The target is a carboxymuconolactone decarboxylase-like domain-containing protein from Actinomycetes.

Target sequence: MSPHPPYLDKFHPDLYRGLGDVAKQLRKVFPDVDLPTSLIELVNVRVSQLNRCGTCLSIHVPAARRAGVDEYKLDVLPAWREVTAFTEQENAALELAETLTLLPQGRKNGDAALAACEVFAEEQVAALEWAIILINAYNRISIASHHPLLPPRKR

Starting minibinder sequence: GKYNEKYLIPDEAQKLFYDAEDKAIESGSKEKAAEIVDELLEKIRPHALDEESYEEVARLAREAVENGLENFDKEFDKAFDAFIREYHF

Predicted complex (target, then binder):
């Protein structure tokens, strides 16, 4: 049997708790700045696609559906630039997700944050960028830890 | 290394919740379901992010019992979702 790489969430658990505390605080910000759960989960799914995090996809695709993201949007999400299914706010959030996840390419794409400020308030853009930072961190923890997929929900 | 099991990975958490859900539904009794849910809540309490997060999960799990067994699976999923959210944003 092959050994398992270290679980980042089980070794040094105070670090993992600290990240969880940040996530908890950020989740309180979203309603305060009028960012709906459906938008946050759409972003979570897109970042998880970009990083190819199977564990996070197994959690967040169902969470996005429960938050009201249309299955059609989820099906075409990998091609979001090429389709007309997404609103101006969704396109801006997805551009932020791309540029903050694919940093070498993102620096060449101009200032996605300034563009997002044309359709969001500044505090909404900051919260979205914090969400993108956090999902990137959780993707990396699960990938590095070889977390198994969440099994399909019974229902 | 300093291996610690404080935090459950998602499939471990799902197994605990689904085992309790199955037992509660099979019991056919609100009273027995409440006991089964309370046993689950004691098992997961050390694994919660903090006491406030635990209390939210507990509230949702107990509401599922109070709403009755007819839609227990759907109502209880809310407690599982709240618990797993602590670890995966």
């Amino acid at each position: 049997m092959s050994p398992h790489p270290p679980y980042l969430d089980k070794f040094h658990p105070d670090l993992y708790r600290g990240l969880g505390d940040v996530a908890k605080q950020l989740r309180k910000v979203f309603p305060d700045v009028d960012l709906p759960t459906s938008l946050i989960e759409l972003v979570n799914v897109r970042v998880s696609q970009l990083n190819r995090c199977g564990t996070c996809l197994s959690i967040h695709v169902p969470a996005a559906r429960r938050a009201g993201v249309d299955e059609y949007k989820l099906d075409v999400l990998p091609a979001w630039r090429e389709v007309t299914a997404f609103t101006e706010q969704e396109n801006a959030a997805l551009e932020l997700a791309e540029t903050l996840t694919l940093l070498p390419q993102g620096r060449k794409n101009g200032d996605a944050a300034l563009a997002a400020c044309e359709v969001f308030a500044e505090e909404q853009v900051a919260a979205l960028e914090w969400a993108i930072i956090l999902i990137n961190a959780y993707n990396r923890i699960s990938i590095a830890s070889h977390h198994p997929l969440l099994p399909p929900r019974k229902r | 290394g300093k291996y610690n099991e404080k935090y459950l990975i998602p499939d471990e958490a799902q197994k605990l919740f689904y085992d309790a859900e199955d037992k509660a539904i099979e019991s056919g009794s609100k009273e027995k379901a409440a006991e089964i849910v309370d046993e689950l809540l004691e098992k997961i309490r050390p694994h919660a992010l903090d006491e406030e997060s635990y209390e939210e999960v507990a509230r949702l799990a107990r509401e599922a019992v109070e709403n009755g067994l007819e839609n227990f699976d759907k109502e209880f999923d809310k407690a599982f979702d709240a618990f797993i959210r602590e670890y995966h944003f």

All structures and binding effects described here are computed, and confirming them would take experiments.

The first mutant applies K2H/I25D to the starting design, which serves as the initial reference. Binder Lys2, in the N-terminal loop, grazes target Lys10, Phe11 and His12, while Ile25 in helix 1 has no lasting contact with the target. Carrying K2H/I25D, the binder is predicted to bind no differently from the reference. His2 brushes only target Phe11 and Asp25 stays out of the interface, so neither position seems to contribute much. The pair is not kept.

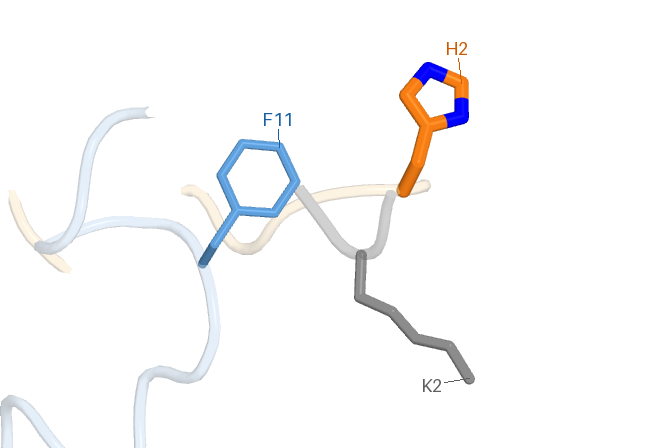
K2H beside target Phe11, with the old side chain in gray, the new one in orange and the target's residues in blue. Only one of the repeated predictions is pictured each time, with dashes for its possible hydrogen bonds; some don't hold up in repeat predictions, and the text doesn't count them.

N4D/P10L changes the binder's loop residue Asn4, which shares a backbone hydrogen bond with target Lys10 and rests on Pro13, and Pro10 in helix 1, which lies against target Ile59 and Leu150. The model output for N4D/P10L is essentially unaltered binding. Asp4 lets go of the target and Leu10 keeps the Leu150 contact, suggesting that the hold made by Asn4 is dispensable. The reference stays.

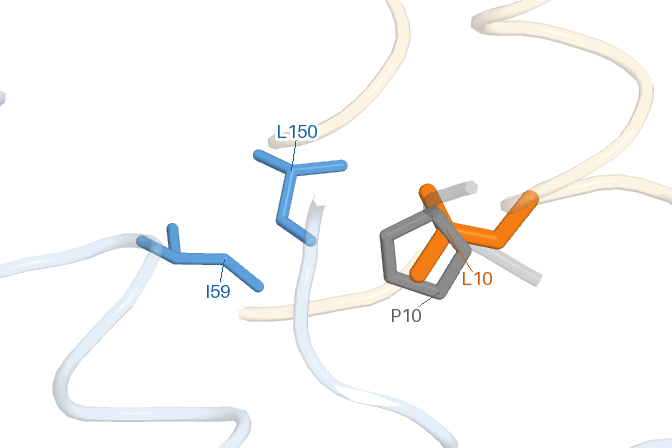
P10L with target Ile59 and Leu150.

Both replacements in Y18Q/D22E fall in helix 1, where Tyr18 leans on target Arg153 and Asp22 has no regular partner on the target. For this variant, predicted binding persists about unchanged. Gln18 only skims Arg153, and Glu22 also lacks a steady partner. The tyrosine ring appears to add little, and the mutant is set aside.

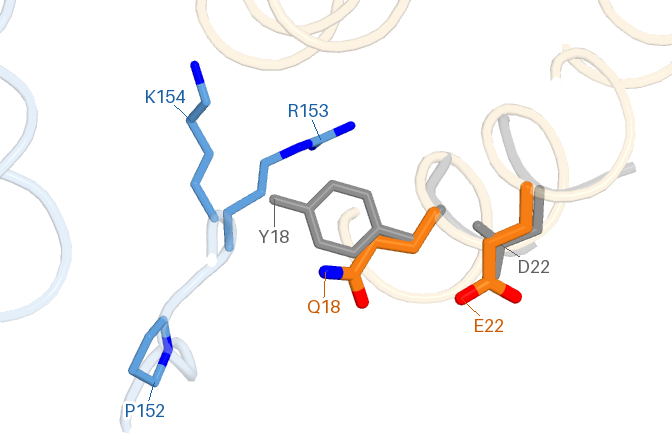
Y18Q/D22E with target Pro152, Arg153 and Lys154.

E5F/E52K replaces loop residue Glu5, in light contact with target Lys10, and Glu52 in helix 3, which forms salt bridges with target Lys24 and Lys28. When E5F/E52K is introduced into the reference, modelled binding is weakened. Phe5 settles against target Pro13 and Arg17, but Lys52 leaves the interface and binder Tyr7 loses its backbone hydrogen bond to target Lys10. A positive charge facing lysines is a plausible cause, as is disturbance of the N-terminal loop. Both replacements are dropped.

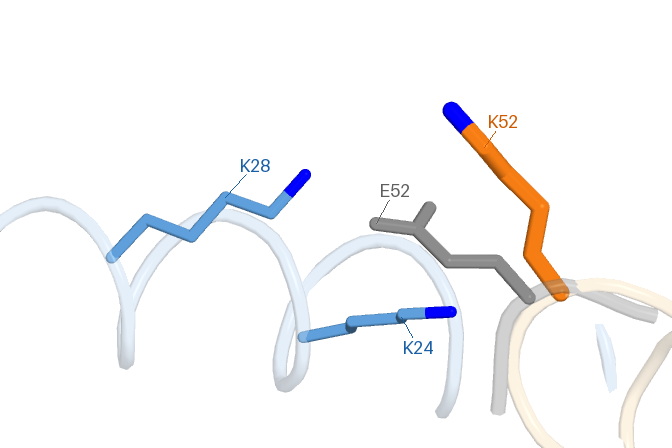
E52K with target Lys24 and Lys28.

F80V shrinks Phe80 in helix 4, whose ring just reaches target Leu150. For the F80V variant, the computed affinity holds steady. Val80 makes only glancing contact with target Arg153, so one marginal contact seems to stand in for another. The reference is unchanged.

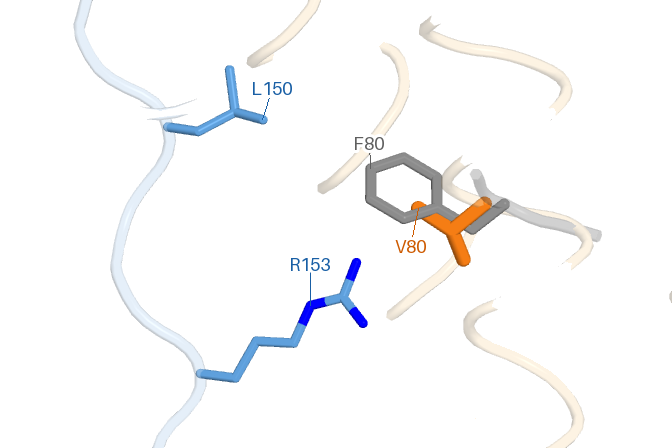
F80V with target Leu150 and Arg153.

E52Y puts an uncharged ring in place of the helix 3 glutamate that pairs with target Lys24 and Lys28. Carrying E52Y, the binder is expected to bind about as well as the reference. Tyr52 merely grazes Lys24, so these salt bridges look expendable. This suggests that E5F/E52K suffers from the added positive charge or from Phe5, more than from losing the bridges. Glu52 stays.

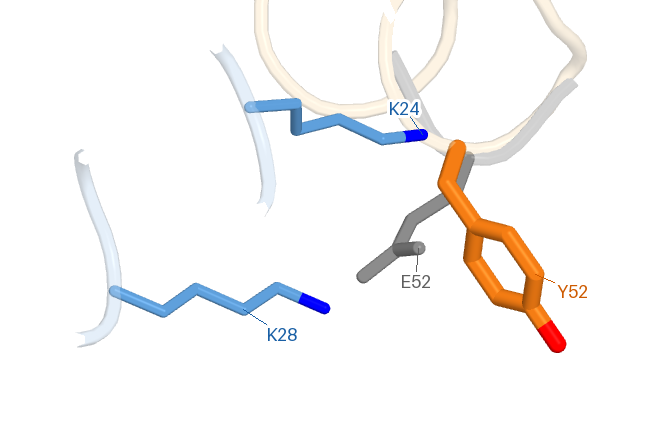
E52Y with target Lys24 and Lys28.

F80L exchanges the helix 4 phenylalanine, with its faint contact to target Leu150, for leucine. The model output for F80L is improved binding to the target. Leu80 sits against target Arg153, and binder Gln14 gains a hydrogen bond to the same arginine. Leucine may fit along the arginine's aliphatic stem where valine is too short and phenylalanine too bulky. This mutant becomes the reference.

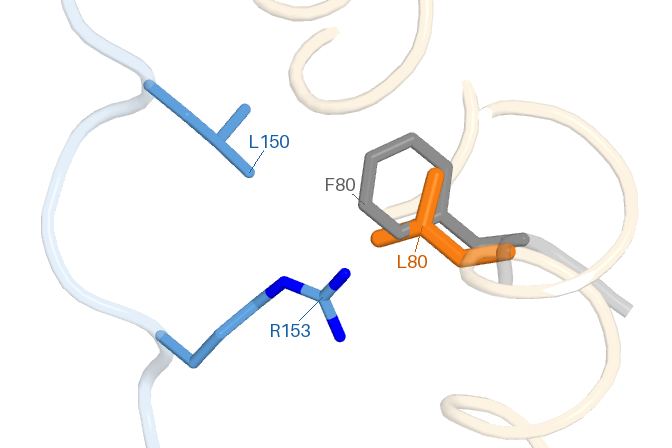
F80L with target Leu150 and Arg153.

D50H/I84Y alters loop residue Asp50, which pairs with target Lys24 but lies near the like-charged Asp21, and Ile84 in helix 4, which touches target Ile59 and Leu150. For this variant, binding is predicted to deteriorate. His50 contacts target Arg17, Gly20 and Lys24 and hydrogen-bonds to Asp21, but the salt bridge is gone. Tyr84 trades Ile59 for target Arg153, and binder Gln14 loses its bond to that arginine. Either replacement could be responsible, and neither is kept.

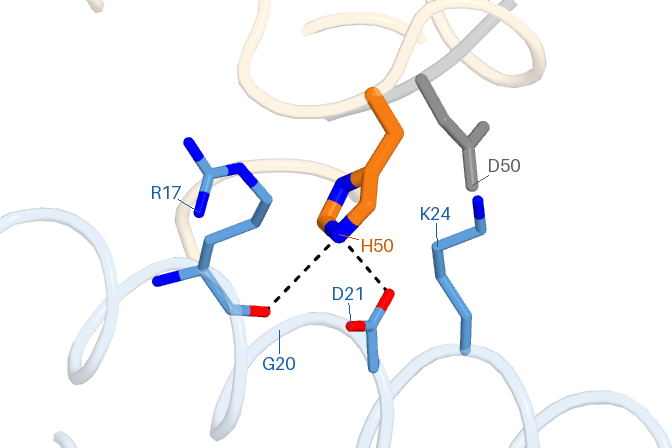
D50H with target Arg17, Gly20, Asp21 and Lys24.

Y3N removes a ring in the N-terminal loop that rests on target Lys10 and Phe11. When Y3N is introduced into the reference, computed binding is left essentially unchanged. Asn3 skims target Lys10 and Pro13, and binder Asn4 loses its backbone bond to Lys10. The tip of this loop again appears to matter little, and the reference stands.

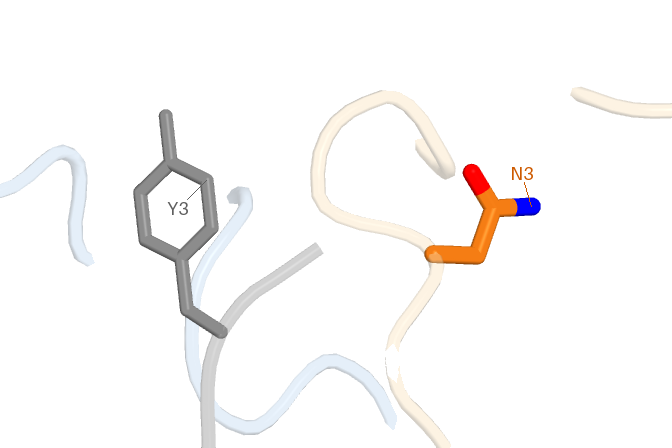
Y3N, with the old binder laid onto the new pose and no target residue near enough to draw.

Y18L replaces the helix 1 tyrosine, which in the current reference lies against target Arg153 and Lys154 and hydrogen-bonds to the latter's backbone. For the Y18L variant, the predicted affinity improves. Leu18 retains only the Arg153 contact, while farther away binder His88 picks up target Cys56. The contacts do not clearly explain the gain. A compact nonpolar side chain may suit the arginine's stem better than tyrosine or glutamine, although glutamine appears only with D22E and before F80L. Y18L is carried forward.

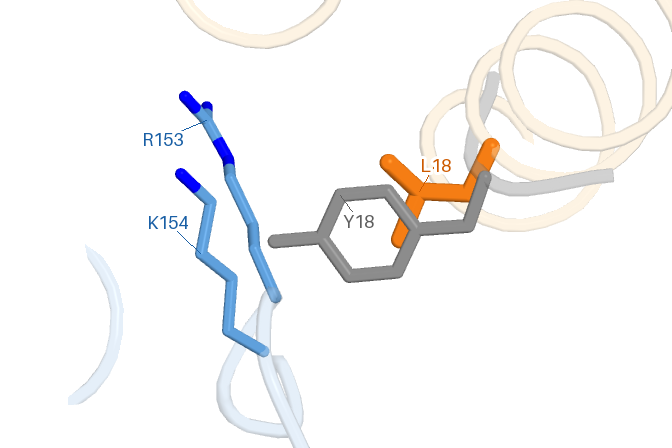
Y18L with target Arg153 and Lys154.

E86D/Y87R lies at the end of helix 4. Glu86 is in loose contact with target Gly20 and Arg27, and Tyr87 leans on target Tyr16 and makes a backbone hydrogen bond to it. Carrying E86D/Y87R, the design is predicted to be a stronger binder than the reference. Asp86 forms a salt bridge with Arg27, and Arg87 keeps the backbone bond without the ring contact. The shorter acid may place its charge better, but neither replacement is tested alone. Both enter the reference.

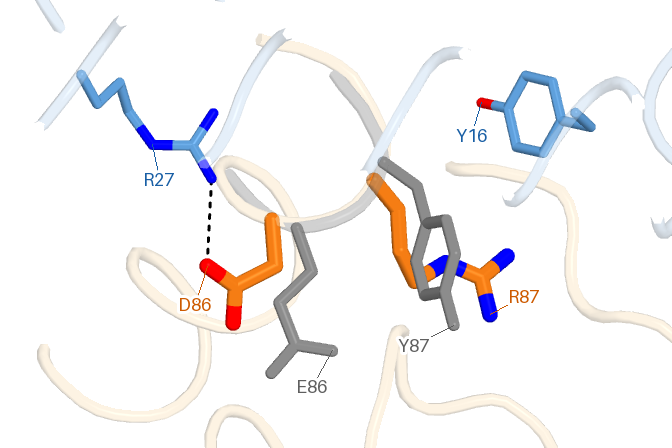
E86D/Y87R with target Tyr16 and Arg27.

P10L/Q14A changes helix 1, where Pro10 now touches target His147 and Leu150, and Gln14 touches Leu150 and hydrogen-bonds to target Arg153 and the Pro151 backbone. The model output for this pair is roughly unaltered binding. Leu10 makes only faint contacts, but binder Ala14, Lys15 and Leu18 all meet target Pro151. This new packing may offset the lost hydrogen bonds. The pair is not adopted.

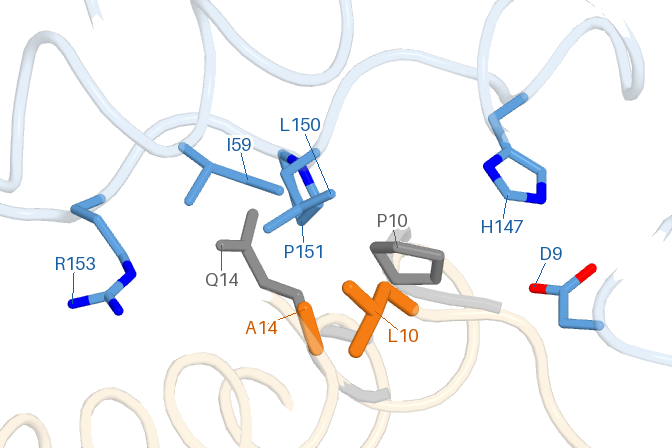
P10L/Q14A with target Asp9, Ile59, His147, Leu150, Pro151 and Arg153.

D81N neutralizes Asp81 in helix 4, a salt-bridge partner of target Arg66 and Arg153. For the D81N variant, binding is expected to persist much as before. Asn81 still lies against Arg66 and hydrogen-bonds to Arg153, so a neutral polar group seems sufficient here. The reference keeps Asp81.

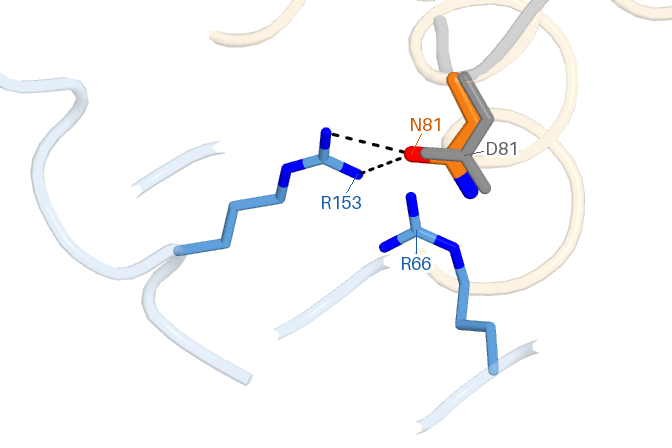
D81N with target Arg66 and Arg153.

E5R/H88Y affects both terminal loops. Glu5 has a backbone hydrogen bond to target Lys10, while His88 nestles among target Cys56, Ile59 and Tyr138 and hydrogen-bonds to Ser142. When E5R/H88Y is introduced into the reference, predicted binding is weakened. Arg5 only brushes Lys10. Tyr88 gives up Tyr138 and Ser142 for target Thr55, His60 and His147, and binder Ile9 and Pro10 lose contact with His147. The larger ring may fit this site poorly, though Arg5 near a target lysine could also be to blame. The mutant is dropped.

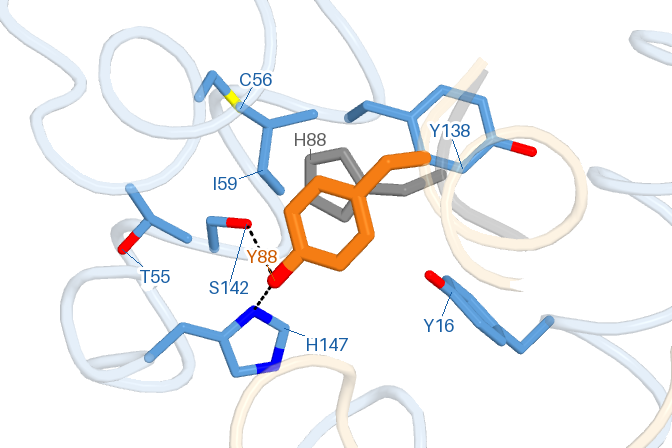
H88Y with target Tyr16, Thr55, Cys56, Ile59, Tyr138, Ser142 and His147.

A48Q lengthens Ala48, which grazes target Arg17 from the loop between helices 2 and 3. For the A48Q variant, the computed affinity declines. Gln48 gains a backbone hydrogen bond to Arg17 and binder Glu52 a salt bridge to target Lys28, while binder Pro10 loses target His147. These shifts offer no clear explanation. Ala48 is retained.

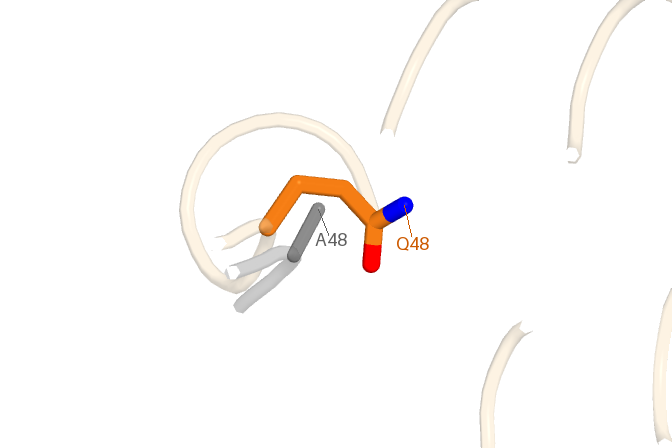
A48Q, with no target residue near enough to draw.

The best design of the series carries Y18L/F80L/E86D/Y87R. It is predicted to bind far better than the starting design, and its interface is modelled with confidence.

Final sequence: GKYNEKYLIPDEAQKLFLDAEDKAIESGSKEKAAEIVDELLEKIRPHALDEESYEEVARLAREAVENGLENFDKEFDKALDAFIRDRHF

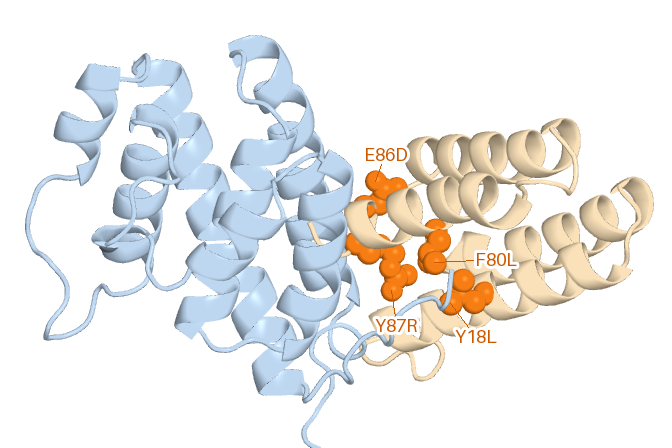
The final complex, with the target in pale blue, the binder in pale orange and the side chains that differ from the start as orange spheres.

The predictions favor a binder with leucine at positions 18 and 80, both against target Arg153, and with Asp86 and Arg87 together, the acid pairing with target Arg27 and the arginine keeping a backbone bond to target Tyr16. At the binder's C-terminus, His88 bonds to target Ser142, and Phe89 fills a largely hydrophobic site that includes target Leu26, Phe30, Leu134 and Tyr138, although position 89 is never varied. Acidic binder residues face target Lys24, Arg66, Arg153 and Arg155, but not every salt bridge is needed, since the binder tolerates Tyr52 or Asn81. Its positions 2 to 4, 10 and 14 also accept the replacements tried.

The predictions argue against glutamine in place of the small Ala48. They also disfavor E5F/E52K, D50H/I84Y and E5R/H88Y. Those pairs cannot be separated into single effects, but they suggest caution about placing positive charges opposite the target's lysines, replacing binder Glu5 or Asp50, and putting tyrosine at binder position 84 or 88.